The binder covered a mostly helical surface of the 13 kDa ribonucleoprotein-associated protein, comprising an acidic helix, the C-terminal helix and a loop near the N terminus. Nothing was measured in the laboratory: both the structures and the verdict on each swap were computed.

Target sequence: MSAQPNPKAFPLANAQLTNQILDLIQQAQHYKQLKKGANEATKTLNRGICEFIVMTADVEPIEIVLHLPLLCEDKNVPYVFLPSKTALGRACGVSRPVIAASVTTNEARELNAQIQAVKNEIEKLLI

Starting binder, a 92-residue minibinder: DEEREKKLREILEENKEFFKDVTDSDLVRFILMRYYRIMQLMEKQGLSKEQAIKQLKKIIEIYESEDDPKRAKLNARLIRKYKILLKILEKQ

Helices 2, 3 and 4 of the binder spanned the target's Phe10, its acidic Glu73 and Asp74, and the stretch from Asn120 to the terminal Ile127. Each design was made from, and compared with, the best so far, called the reference.

## Design 1: A52Y and K58I

In binder helix 3, Ala52 grazed target Ile127 and Lys58 rested against target Phe10. With both swapped, the modelled interface deteriorated sharply, and the starting binder remained the reference. The variant could not be placed reliably. Tyrosine may have crowded the site, or isoleucine lacked lysine's reach, but the effects could not be separated.

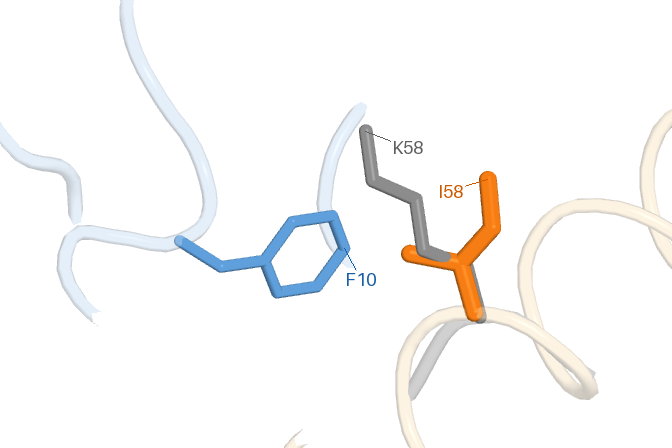
K58I beside target Phe10, with the variant laid onto the earlier pose (old side chain gray, new one orange, target residues blue). Here and below, any dashes link polar atoms that lie close in one sampled model; the text counts only contacts that most of the models share.

## Design 2: L41F

Leu41, in binder helix 2, lay against target Glu123. Phenylalanine improved the modelled interface and was carried forward. The ring also reached target Lys124, probably covering more of these side chains' nonpolar stems. Elsewhere, binder Glu66 and Arg71 gained salt bridges to target Lys8 and Glu63, respectively.

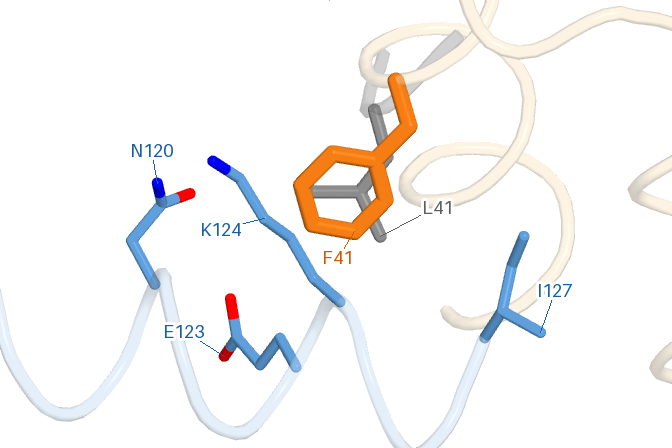
L41F with target Asn120, Glu123, Lys124 and Ile127.

## Design 3: E66S

Glu66, in a binder loop, now paired with target Lys8. The modelled interface deteriorated greatly with serine, which was discarded. No dependable binding arrangement emerged, plausibly because a short, neutral side chain cannot sustain the salt bridge.

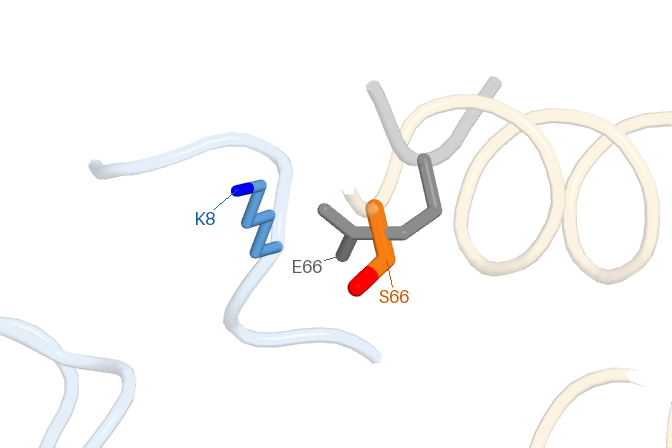
E66S beside target Lys8.

## Design 4: I59H

Ile59, in binder helix 3, leaned on target Phe10. Histidine left the modelled interface essentially unchanged and was not adopted. It still met Phe10, touched target Leu126 and hydrogen-bonded to the backbone of target Ile127. Binder Tyr82 lost its packing against target Glu73, so gains and losses may have cancelled.

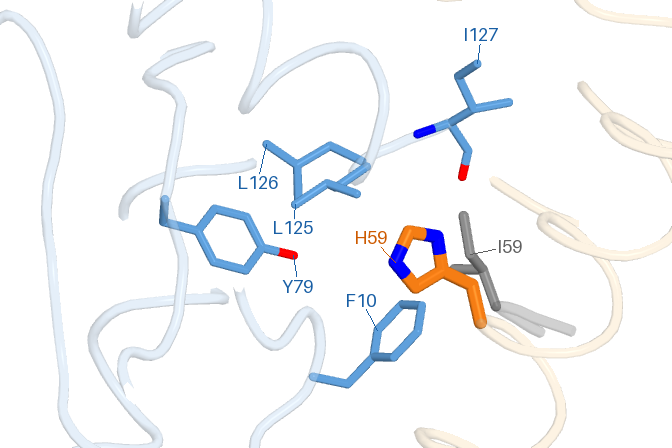
I59H with target Phe10, Tyr79, Leu126 and Ile127.

## Design 5: R71H

Arg71, in binder helix 4, formed a salt bridge with target Glu63 but sat near the like charge of target Lys8. A severe deterioration of the modelled interface followed the swap, and arginine stayed. The binder's position became uncertain, suggesting that the bridge, which the shorter, mostly neutral histidine would struggle to make, outweighed any repulsion.

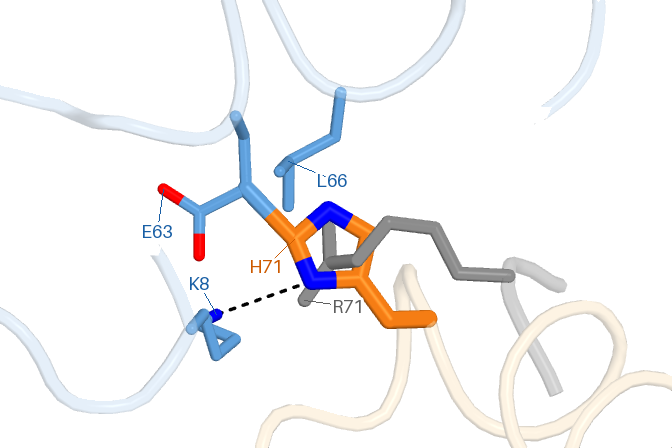
R71H with target Lys8, Glu63 and Leu66.

## Design 6: I38L

Ile38, in binder helix 2, sat against target Ile127. Its isomer leucine made the modelled interface deteriorate markedly and was rejected. The Ile127 contact survived, but binder Arg34 and Arg37 lost their salt bridges to target Glu73 and Glu123, respectively. The different branching may have shifted how the helix was seated.

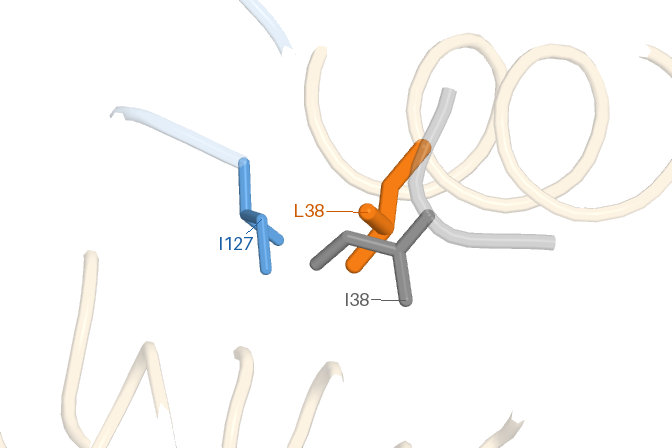
I38L beside target Ile127.

## Design 7: E66K

This swap reversed the charge of binder Glu66, the partner of target Lys8. The modelled interface deteriorated steeply, so the reference stood. As with serine, no trustworthy placement was found. Both results pointed to a need for negative charge here, and lysine probably added repulsion.

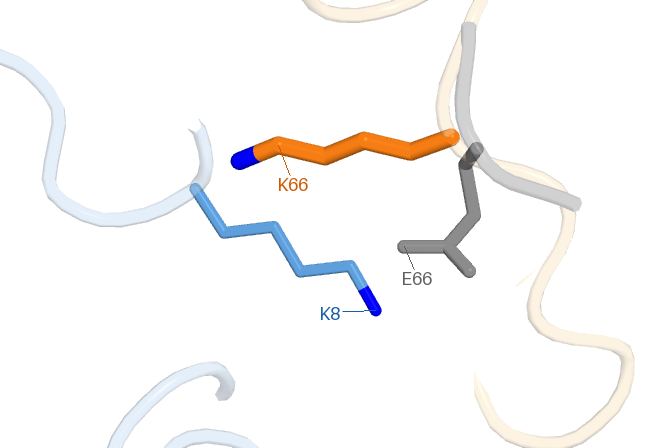
E66K beside target Lys8.

## Design 8: Q55W

Gln55, in binder helix 3, hydrogen-bonded to the backbone of target Leu125 and touched target Ile127. With tryptophan the modelled interface deteriorated drastically, and glutamine was kept. The complex had no well-defined arrangement, perhaps because the bulky ring could neither fit nor reproduce the amide's bond.

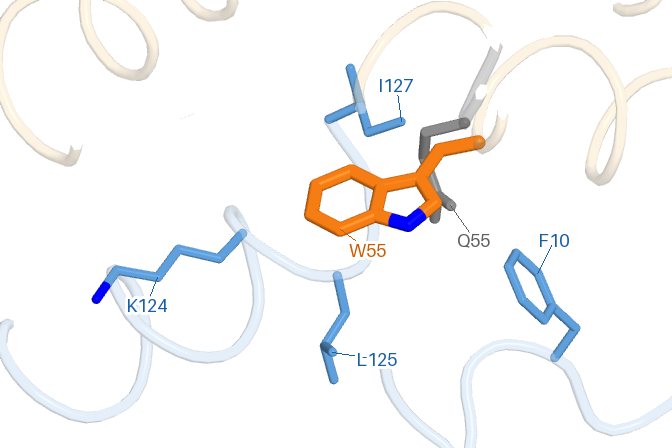
Q55W with target Phe10, Lys124, Leu125 and Ile127.

## Design 9: Q45G

Gln45, in binder helix 2, hydrogen-bonded to target Lys124. Removing its side chain made little difference to the modelled interface, and the reference was retained. Glycine made no lasting target contact, while binder Arg37 gained a hydrogen bond to target Asn120. The glutamine's bond seemed dispensable.

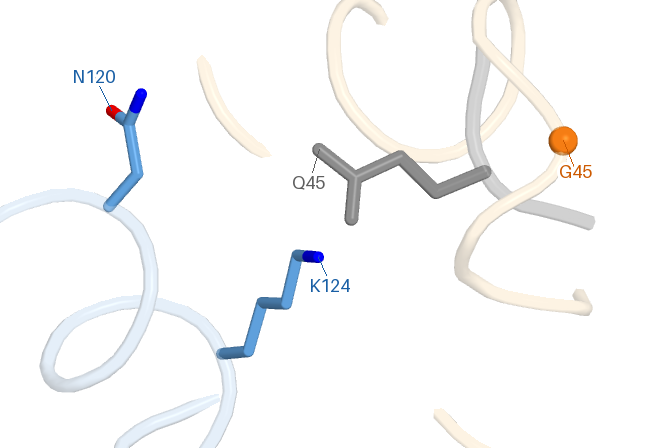
Q45G with target Asn120 and Lys124.

## Design 10: F30H

Phe30, in binder helix 2, rested on target Asp74. The modelled interface improved with histidine, giving a new reference. His30 only brushed target Glu73, Asp74 and Asn76, and binder Arg37 gained a hydrogen bond to target Asn120. A smaller, polar ring probably suited this acidic patch better than a hydrophobic one.

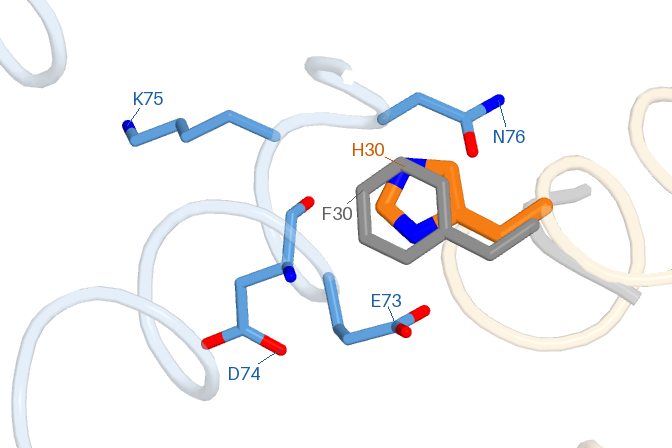
F30H with target Glu73, Asp74, Lys75 and Asn76.

## Design 11: D26K

Asp26, in binder helix 2, had no persistent partner on the target. The modelled interface held level with lysine, which was not kept. Lys26 formed a salt bridge with target Asp74 but also approached target Lys75, so repulsion may have offset the attraction.

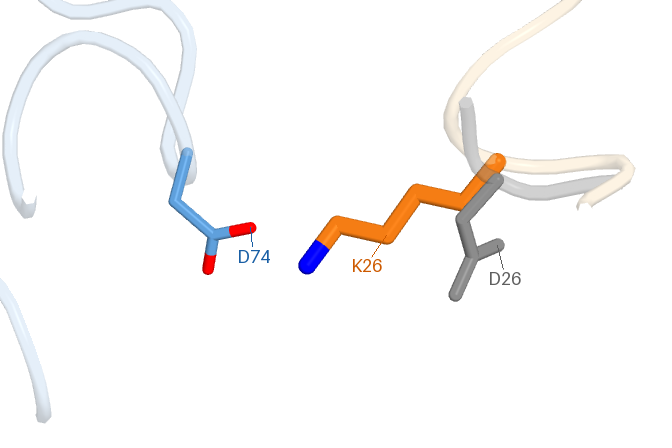
D26K beside target Asp74.

## Design 12: K81E

Lys81, in binder helix 4, held target Glu73 through a salt bridge and a hydrogen bond to its backbone. Glutamate brought a large deterioration of the modelled interface and was dropped. The variant found no convincing position, as might be expected when one carboxylate is set against another.

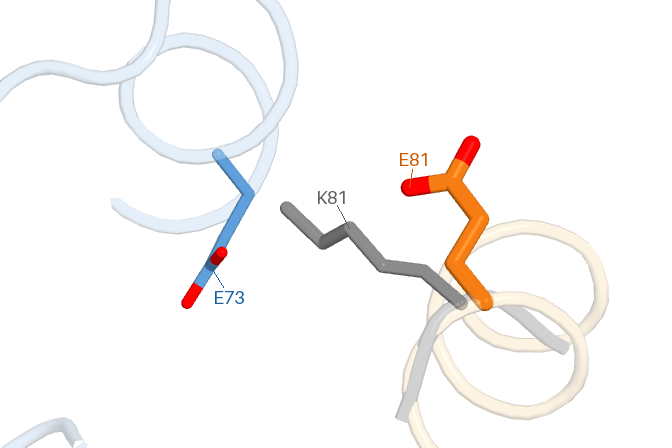
K81E beside target Glu73, with the variant laid onto the earlier pose.

## Design 13: L56F and L74K

Leu56, in binder helix 3, contacted target Ile127, and Leu74, in helix 4, contacted target Leu70. Together the swaps improved the modelled interface greatly, and both entered the reference. Both new residues touched the target only lightly, Phe56 at Leu126 and Ile127 and Lys74 at Leu70. However, binder Met42 now met target Ile127, and binder His30 bonded to the target's Glu73 backbone. The binder's Arg34 and Arg37 released target Glu73 and Asn120. The gain may have come from a reseating of the binder, though this design alone could not credit either swap.

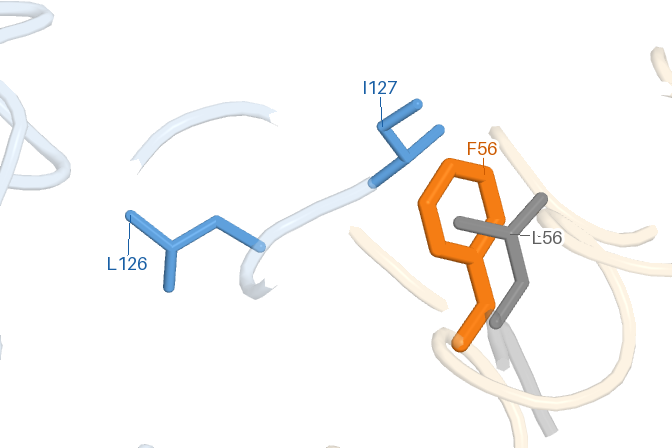
L56F with target Leu126 and Ile127.

## Design 14: G46E and I59H

Gly46, in a binder loop, made no regular target contact, while binder Ile59 lay on target Phe10. The modelled interface deteriorated substantially, and neither swap was kept. Glu46 formed a salt bridge with target Lys124, and His59 touched target Phe10 and Leu126. The binder's newly acquired Met42 contact and His30 backbone bond vanished, suggesting a drift toward the earlier seating.

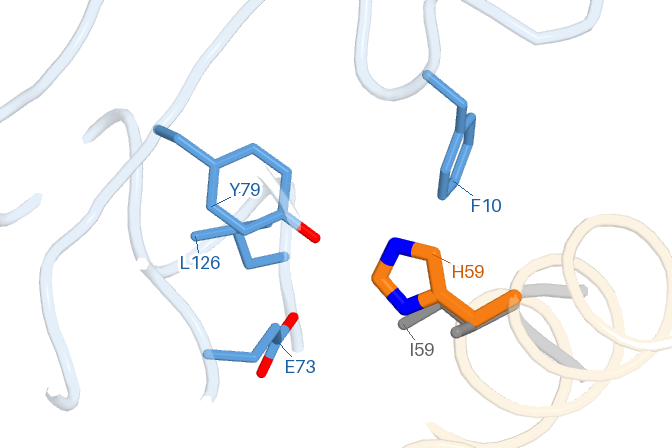
I59H with target Phe10, Glu73, Tyr79 and Leu126.

## Design 15: I59H and K74M

The swap of binder Ile59, beside target Phe10, was paired with one of binder Lys74, which skimmed target Leu70. Here the modelled interface deteriorated, leaving the reference in place. His59 bonded to the backbone of target Leu126, and Met74 settled against Leu70. Binder Tyr63 lost its own Leu70 contact, and binder Lys81 its bond to the target's Glu73 backbone. Methionine may have displaced the tyrosine, but either swap could have been responsible.

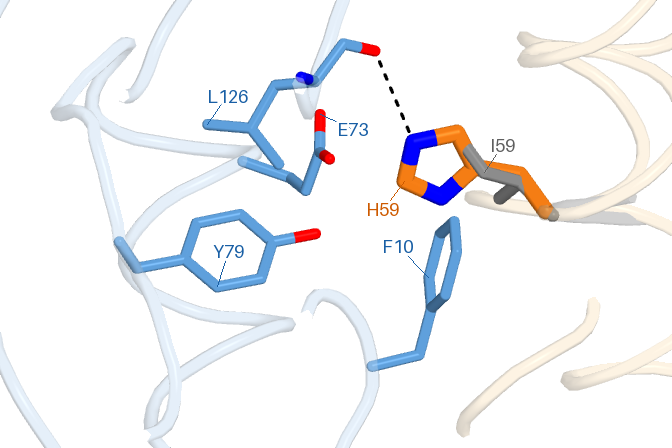
I59H with target Phe10, Glu73, Tyr79 and Leu126.

## Design 16: F56L and N75A

Binder Phe56 lightly touched target Leu126 and Ile127, and Asn75, in binder helix 4, grazed target Leu70. The pair of swaps caused the modelled interface to deteriorate heavily and was abandoned. Leu56 pressed on Ile127 and Ala75 stayed near Leu70, but the binder's Met42 contact and His30 backbone bond disappeared. This hinted that Phe56 supported them, although alanine's share was unknown.

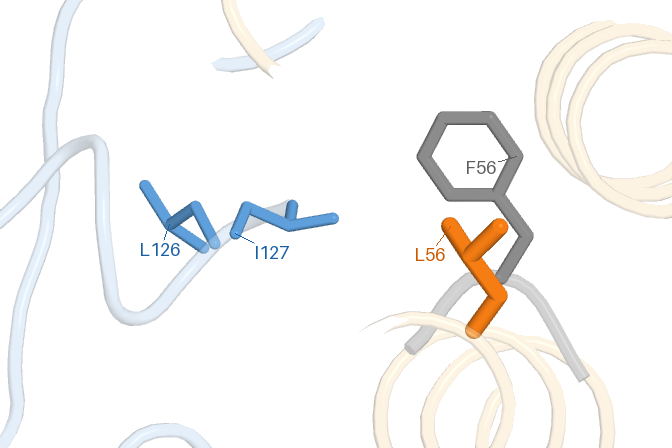
F56L with target Leu126 and Ile127.

## Design 17: G46E

Binder Gly46, which had no stable target partner, was swapped alone. The modelled interface deteriorated, and glycine remained. Glu46 lay along target Lys124 and formed a salt bridge with it, yet the binder's Met42 contact and His30 backbone bond were again lost. The loop may need glycine's flexibility. The larger decline in design 14 suggested that His59 had added a cost in this background.

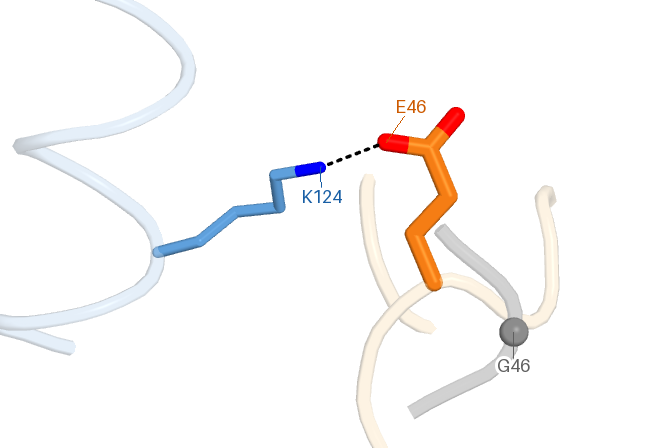
G46E beside target Lys124, with the old binder laid onto the new pose.

## Design 18: F56I

Binder Phe56, at the fringe of target Leu126 and Ile127, was the only residue swapped. With isoleucine the modelled interface deteriorated sharply, so phenylalanine was retained. Ile56 sat more firmly against Ile127, but the binder's Met42 contact and His30 backbone bond were lost, and its Arg34 returned to target Glu73. With the leucine result, this suggested that the aromatic ring worked indirectly, perhaps by bracing the binder's helices.

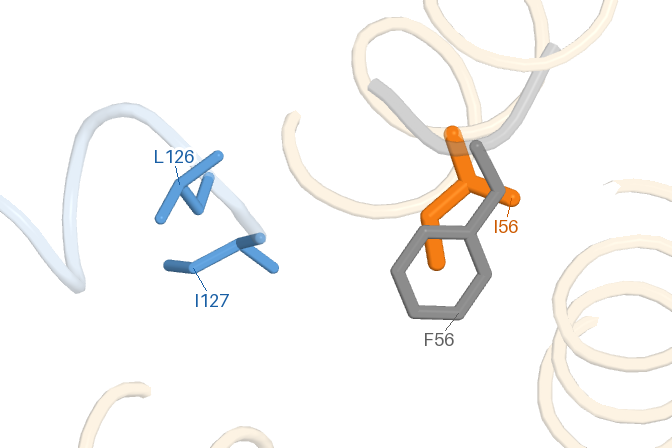
F56I with target Leu126 and Ile127.

## What the predictions favor

The best binder was design 13, carrying F30H, L41F, L56F and L74K. Its interface was confidently predicted and greatly improved over the start.

Final sequence: DEEREKKLREILEENKEFFKDVTDSDLVRHILMRYYRIMQFMEKQGLSKEQAIKQFKKIIEIYESEDDPKRAKKNARLIRKYKILLKILEKQ

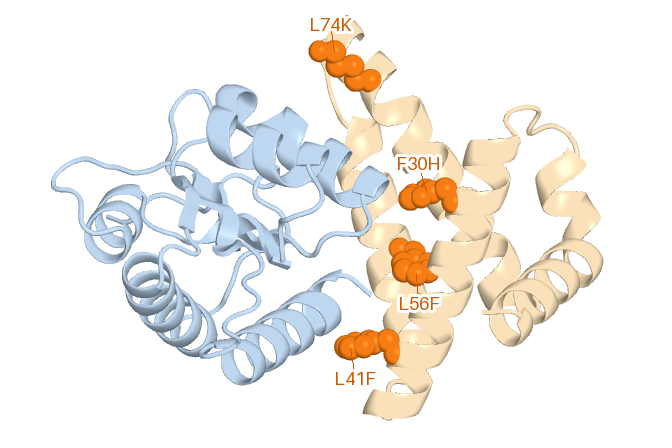
The whole final complex, with the target pale blue, the binder pale orange and side chains that differ from the start as orange spheres.

The predictions favored hydrophobic cover for the target's C terminus, supplied by binder Ile38, Phe41 and Met42, with aromatic Phe56 nearby and the Gln55 amide bonding to the target's Leu125 backbone. Binder Lys58, Ile59 and Ile62 covered target Phe10, while binder Tyr63 and Leu78 covered target Leu70.

Complementary charges appeared essential at binder Glu66, Arg71 and Lys81, facing target Lys8, Glu63 and Glu73, respectively. The acidic patch also preferred polar histidine to phenylalanine at binder position 30.

The models argued against removing or reversing those charges, and against tryptophan at binder position 55, leucine at 38, smaller aliphatic residues at 56 and glutamate at 46. Extra salt bridges from positions 26 and 46 brought no predicted benefit, so a new contact is best judged by what happens to the rest of the interface.